Mutations in a nanobody designed against a YmaF family protein

Target, a YmaF family protein from Desulfosporosinus: MYYNSDILHVHKYCFPTTFDHGHSHRIIGVSSLGIRRGNTHVHCYRGITTVDNGHVHYYKGETGPAIHLPSGGHIHCYKGITTIEDRHRHAYEGTDYPSCP

Starting nanobody, numbered sequentially along its chain: QVQLQESGGGSVQAGGSLTLSCAASGYSLRRSAVGWFRQAPGKENEGVAAINVLLDFPTYADSVKGRFTISRDNAKDTVYLRMNSLKPEDTAIYYCASFRVDYRRGTFDEYWGQGTQVTVSS

Predicted structure:
């Protein structure tokens, strides 16, 4: 059981993509507000990567369910693949920072 | 120096409407994700609406869906929260916050306004 306030926040995220074609990027941004899914919630995300090797990639998705931390608060997992840019793409898998107002 | 300023708060009767504005000085909101958050007496701060600068993809708290609309005016570099069908439960201090990513450096800038009071009487 969790309170409605658990879904009334956003998460900052910043983590690397896979290393492909001699470089990587970072997946960086801020998620949507929480979206209820049964006994848990998820967030939507959409953005562009950092500029690396002269280009960016686009990404979008929905996080995994909340993972509650022993210290309080929670995080979510992000997983997917970017768009194809400059004849390649990257995969990513990471977590966000704990929720903040 | 960067500063966010909310405006448009005030008192209104239930069923009424208000529009909040969030403007920045020393900084452009065009490259920011912007959110509206509120804090009522004795309650935790909660997200109300958010918009991502790269996508016109707003999200809302369930309690305000269908009543509140977040929008962005690029010409004025201002983000709005139009609040319709206001209820006493919407009474709170409303804050805007900006989250900007520098995609070349890979860093965040996060700024908050001072808040504007919204009071909805029955």
């Amino acid at each position: 059981m969790y309170y409605n306030s658990d879904i009334l926040h956003v998460h900052k995220y910043c983590f690397p993509t896979t290393f492909d074609h001699g470089h990587s990027h970072r997946i960086i941004g801020v998620s949507s507000l929480g979206i209820r899914r049964g006994n848990t919630h998820v967030h939507c995300y959409r953005g562009i990567t950092t500029v690396d090797n002269g280009h960016v990639h686009y990404y979008k998705g929905e996080t995994g369910p909340a993972i509650h931390l022993p210290s309080g608060g929670h995080i979510h997992c992000y997983k997917g693949i970017t768009t194809i840019e400059d004849r390649h793409r990257h995969a990513y898998e990471g977590t966000d920072y704990p929720s903040c107002p | 120096q960067v500063q966010l300023q909310e405006s448009g708060g005030g008192s209104v009767q239930a069923g009424g409407s208000l529009t909040l504005s969030c403007a920045a000085s020393g900084y452009s909101l065009r490259r920011s994700a912007v959110g509206w958050f509120r804090q009522a007496p004795g309650k935790e701060n909660e997200g109300v609406a958010a918009i991502n600068v790269l996508l016109d993809f707003p999200t809302y708290a369930d309690s305000v869906k269908g009543r509140f609309t977040i929008s962005r005016d690029n010409a004025k570099d201002t983000v709005y929260l139009r609040m319709n069908s206001l209820k006493p439960e919407d009474t709170a201090i409303y804050y805007c916050a900006s989250f900007r990513v520098d995609y070349r450096r890979g860093t965040f800038d996060e700024y908050w306004g001072q808040g504007t009071q919204v009071t909805v009487s029955s």

Nothing was measured in a laboratory: the structures and the effects of all mutations were computed predictions.

1. R104L left predicted binding about the same. Arginine and leucine at this CDR3 position both lay against target V51, suggesting that the contact needed no positive charge. The starting design remained the template.

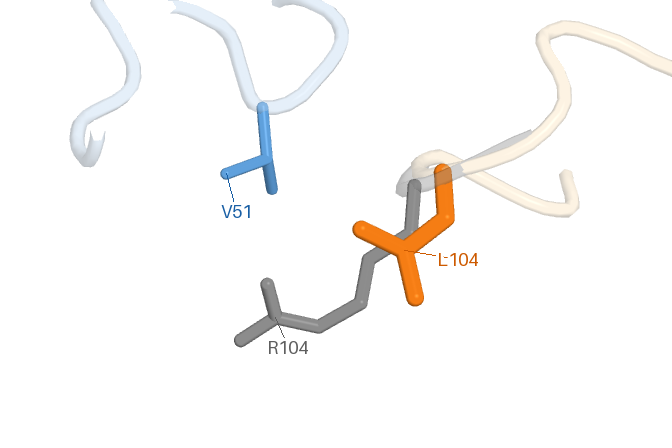
R104L is shown with target V51, with the old side chain gray, the new one orange and the target blue. Throughout, dashed lines are the polar contacts of just the one model drawn; the text goes by what most predictions agree on, which may be fewer bonds.

2. With F99I, the modelled interface improved, and this variant became the template. In CDR3, isoleucine kept phenylalanine's contact with target V30 and also reached target K12. Binder A33 gained a contact with V30, while binder N45 left target P101. The smaller, branched side chain may have let the nanobody settle closer around V30.

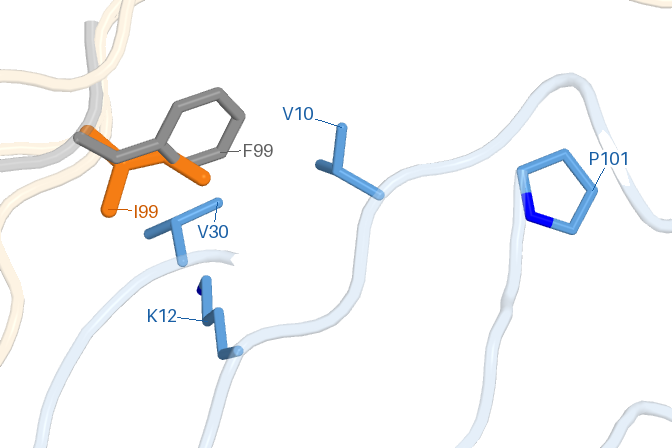
F99I is shown with target V10, K12, V30 and P101.

3. I99V made no appreciable difference to the modelled interface. Valine, one carbon shorter, still met target V30 but no longer reached K12, so the lysine contact appeared dispensable in this template. Isoleucine was retained.

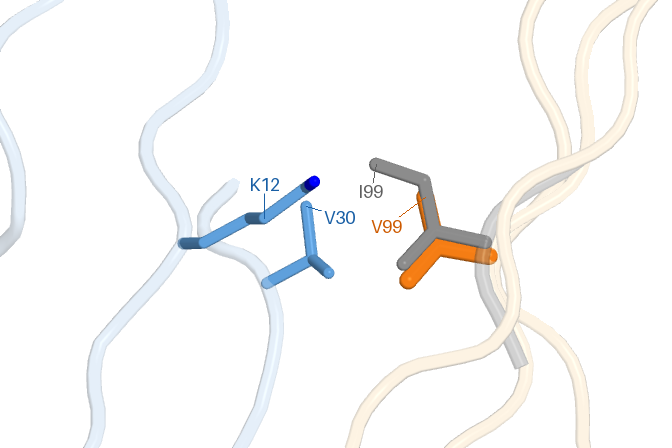
I99V is shown with target K12 and V30.

4. A50D weakened predicted binding. Alanine in CDR2 had rested against target L33, and aspartate touched both L33 and S32. Placing a carboxylate beside a leucine probably cost more in lost hydration than the added contact returned.

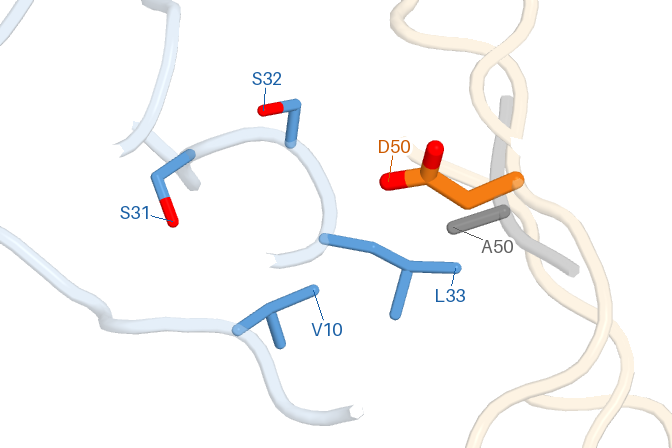
A50D is shown with target V10, S31, S32 and L33.

5. The N52D variant was about as likely to bind as the template, by the model. Asparagine in CDR2 had only grazed target V30 and R46, whereas aspartate lay against R46. Despite the opposite charges, no salt bridge was evident, and the mutation was not kept.

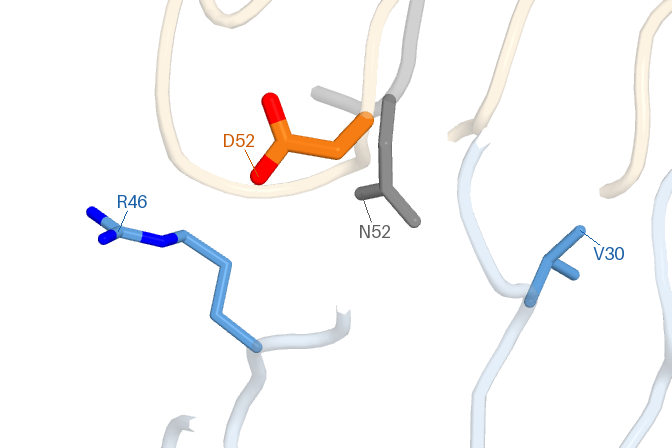
N52D is shown with target V30 and R46.

6. F57W strengthened predicted binding and was carried forward. Phenylalanine in CDR2 had contacted target C44, while tryptophan spread across S32, C44, Y45 and R46. The broader indole ring apparently covered this strand well enough to outweigh two losses: binder L54's contact with target G47 and binder D62's salt bridge with target R36.

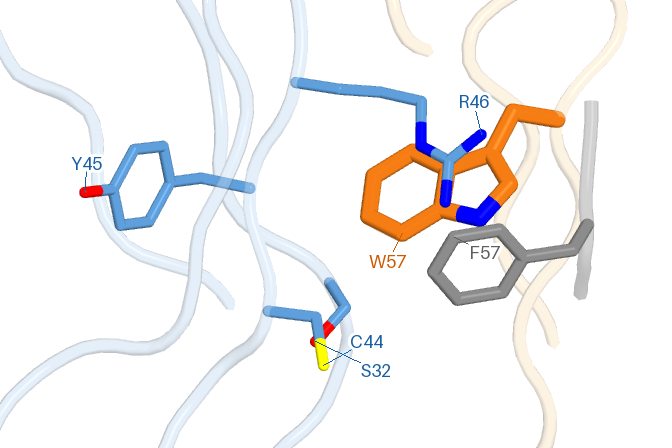
F57W is shown with target S32, C44, Y45 and R46.

7. I99M/R104F/F108V left the modelled interface about as good as before, and the template stood. In CDR3, methionine preserved the contacts with target K12 and V30, and F104 preserved that with target V51. V108 held target K12 and I28 but gave up C14 and G29. A smaller hydrophobic residue thus seemed tolerable at 108, at least in this combination.

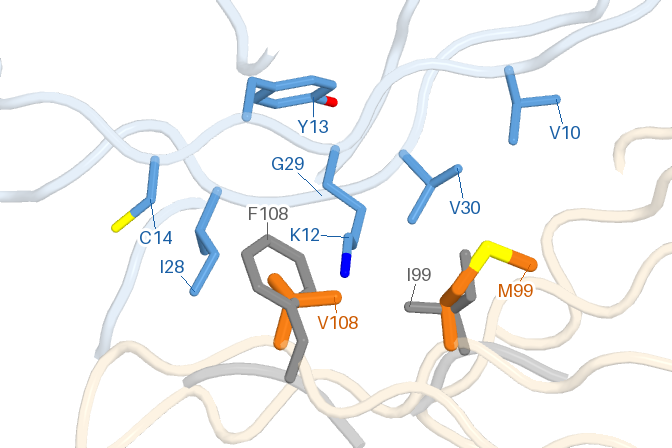
F108V and I99M are shown with target K12, C14, I28, G29, V30 and their neighbours.

8. With Y103H/R105E/F108Q, the modelled interface deteriorated sharply. Y103 had lain against target I28, I48 and T50 and shared a backbone hydrogen bond with V51; histidine merely brushed I28. Position 105 lost its backbone hydrogen bond to target R26, neither E105 nor Q108 held a lasting contact, and the nanobody shifted. Replacing two aromatic residues with more polar ones probably undermined packing around I28, although no mutation was tested alone.

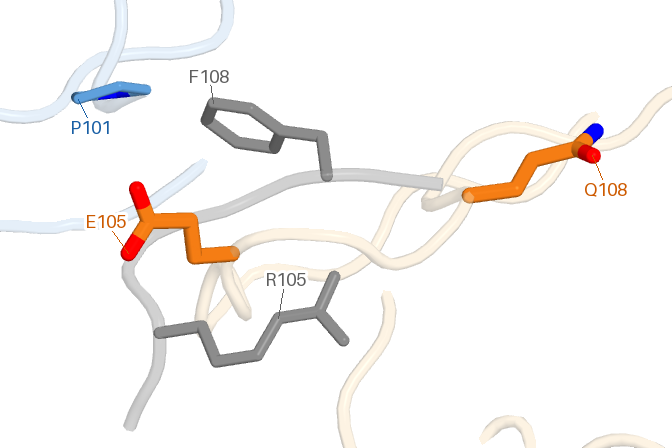
F108Q and R105E are shown with target P101, with the old binder superimposed on the new pose.

9. I99V/Y103R/R104F made the nanobody less likely to bind, by the model. Positions 99 and 104 kept their partners. R103 retained target I48 and the backbone bond to V51, but exchanged I28 and T50 for T49. Binder N52 also lost a hydrogen bond to the backbone of target R46. Since the other mutations had appeared in neutral variants, putting a charge in place of the ring beside I28 was the likeliest cause.

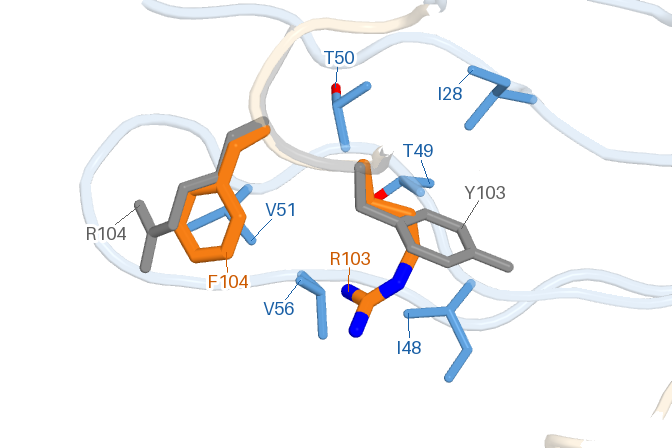
Y103R and R104F are shown with target I28, I48, T49, T50, V51 and V56.

10. For R104Y/G106I/T107Y, predicted binding was stronger, and all three mutations entered the template. Their own contacts did not explain this: position 104 let go of target V51, while 106 and 107 still only skimmed the target. In the framework, binder F37 gained target I7 and L8, and binder N45 gained I7. Binder E46 and G47 lost their hold on L8, and binder N52 its bond to target R46. Hydrophobic packing on the target's N-terminal helix may have supplied the gain.

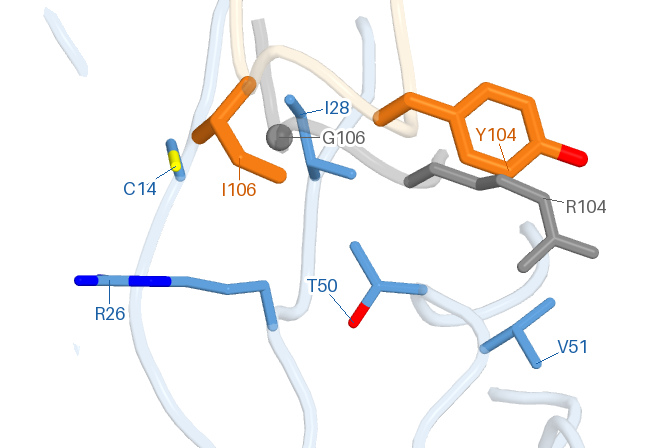
G106I and R104Y are shown with target C14, R26, I28, T50 and V51.

11. Y111S had little effect on predicted binding and was not adopted. This CDR3 position hydrogen-bonded to target N4 through its backbone, which serine could do just as tyrosine had.

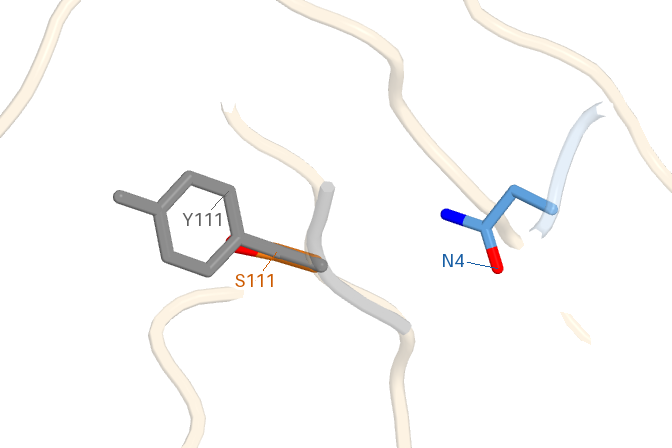
Y111S is shown with target N4.

12. L55W made predicted binding far weaker. Tryptophan in CDR2 kept leucine's contacts with target R46 and G47 and added Y58, but binder A97, S98 and I99 all lost target N4. Accommodating the bulky ring may have drawn CDR3 away from the helix.

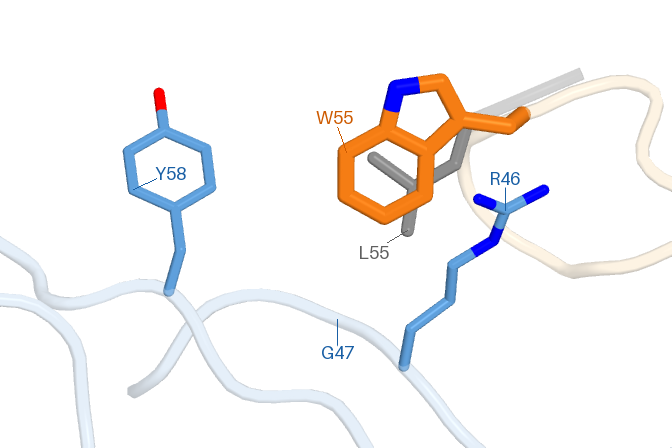
L55W is shown with target R46, G47 and Y58.

13. After A97Y, the modelled interface deteriorated. Alanine at the base of CDR3 had sat against target N4, whereas tyrosine met target P101. Binder F37 and N45 lost their helix contacts, while binder E46 and G47 returned to target L8 and Y103 gained target T49. The ring probably left too little room for the helix to lie as it had.

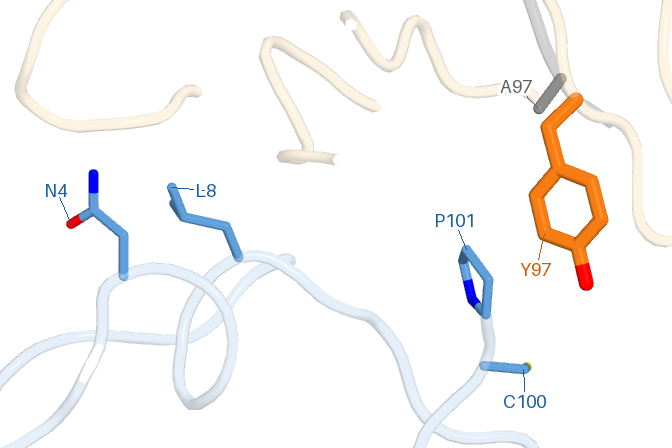
A97Y is shown with target N4, L8, C100 and P101.

14. S98T left the nanobody about equally likely to bind, by the model, and the template was unchanged. The backbone hydrogen bond from this CDR3 position to target N4 persisted, apparently indifferent to the extra methyl group.

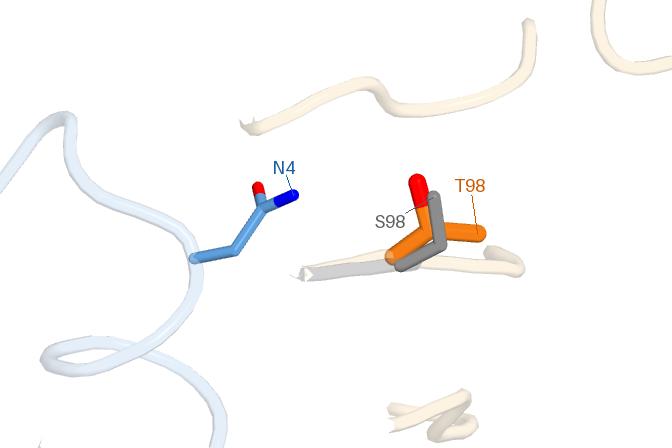
S98T is shown with target N4.

15. The T59E/S98F/Y111F variant was far less likely to bind, by the model. In CDR2, glutamate kept threonine's contact with target S32 and its hydrogen bond to the L33 backbone, and added packing against L33. However, F98 and F111 both lost target N4, and the nanobody moved. Binder F37 and N45 left the helix, while L55 gained target S32 and I106 gained target T50. Bulk at 98 was a plausible cause, but it was not isolated.

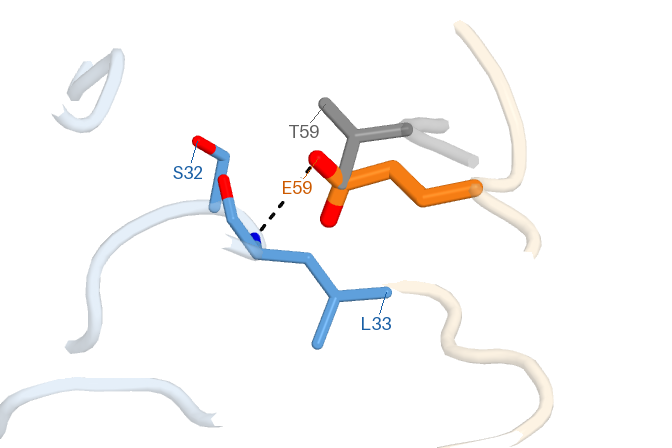
T59E is shown with target S32 and L33.

16. I99V, made this time in the template from variant 10, weakened predicted binding. Isoleucine here reached target N4 and S5 as well as K12 and V30; valine kept only the latter pair. Binder F37 and N45 lost the helix, although binder E46 and G47 regained target L8 and I106 met target R26. The carbon that was dispensable in variant 3 now seemed to help hold the helix in place.

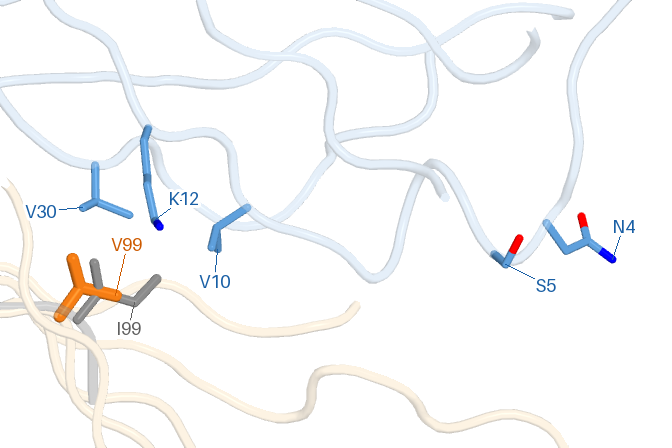
I99V is shown with target N4, S5, V10, K12 and V30.

17. With E110F, the modelled interface deteriorated. Glutamate in CDR3 had touched target Y3 and N4, hydrogen-bonded to the N4 backbone and formed a salt bridge with K12. Phenylalanine lay against N4 and I7 but could make neither polar bond, which probably explained the loss. Binder A97 and S98 also parted from N4, and binder N45 from I7.

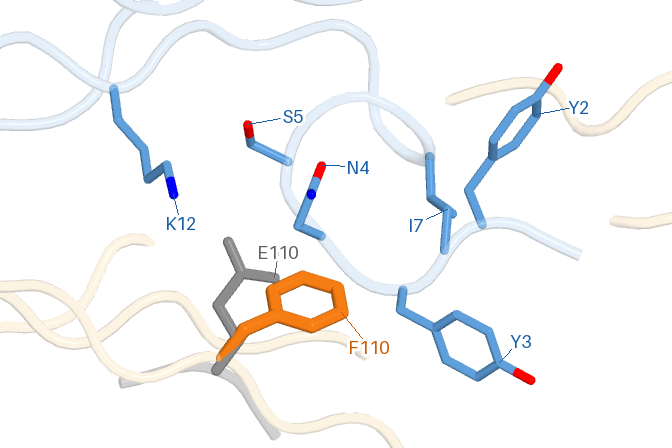
E110F is shown with target Y2, Y3, N4, S5, I7 and K12.

The best design was variant 10, carrying F57W/F99I/R104Y/G106I/T107Y. Its interface was modelled with confidence, and its predicted binding was far stronger than that of the starting nanobody.

Final sequence: QVQLQESGGGSVQAGGSLTLSCAASGYSLRRSAVGWFRQAPGKENEGVAAINVLLDWPTYADSVKGRFTISRDNAKDTVYLRMNSLKPEDTAIYYCASIRVDYYRIYFDEYWGQGTQVTVSS

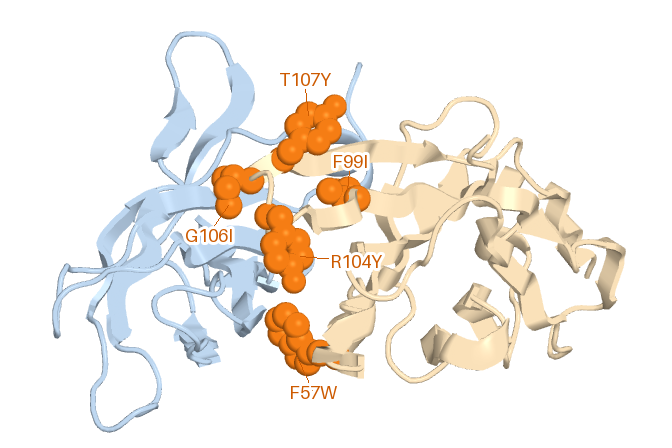
The final complex is shown with the target pale blue, the binder pale orange and the side chains that differ from the start as orange spheres.

On the target's strands, the predictions favored hydrophobic side chains of fitting size: tryptophan at binder position 57 over target C44 to R46, leucine at 55 beside it, and isoleucine at 99 between target V30 and the helix. Combined mutations suggested keeping tyrosine at 103 and a nonpolar residue at 108, both against target I28.

At the helix, the predictions favored binder F37 and N45 against target I7, a small residue at 97, backbone hydrogen bonds from 98 and 111 to target N4, and glutamate at 110 paired with target K12. Binder positions 104 and 111 tolerated quite different side chains. The predictions disfavored aspartate at 50, large rings at 55, 97 and 110, and the tested combinations with charged or more polar residues at 103 and 108. An added local contact did not compensate when the hold on the helix was loosened.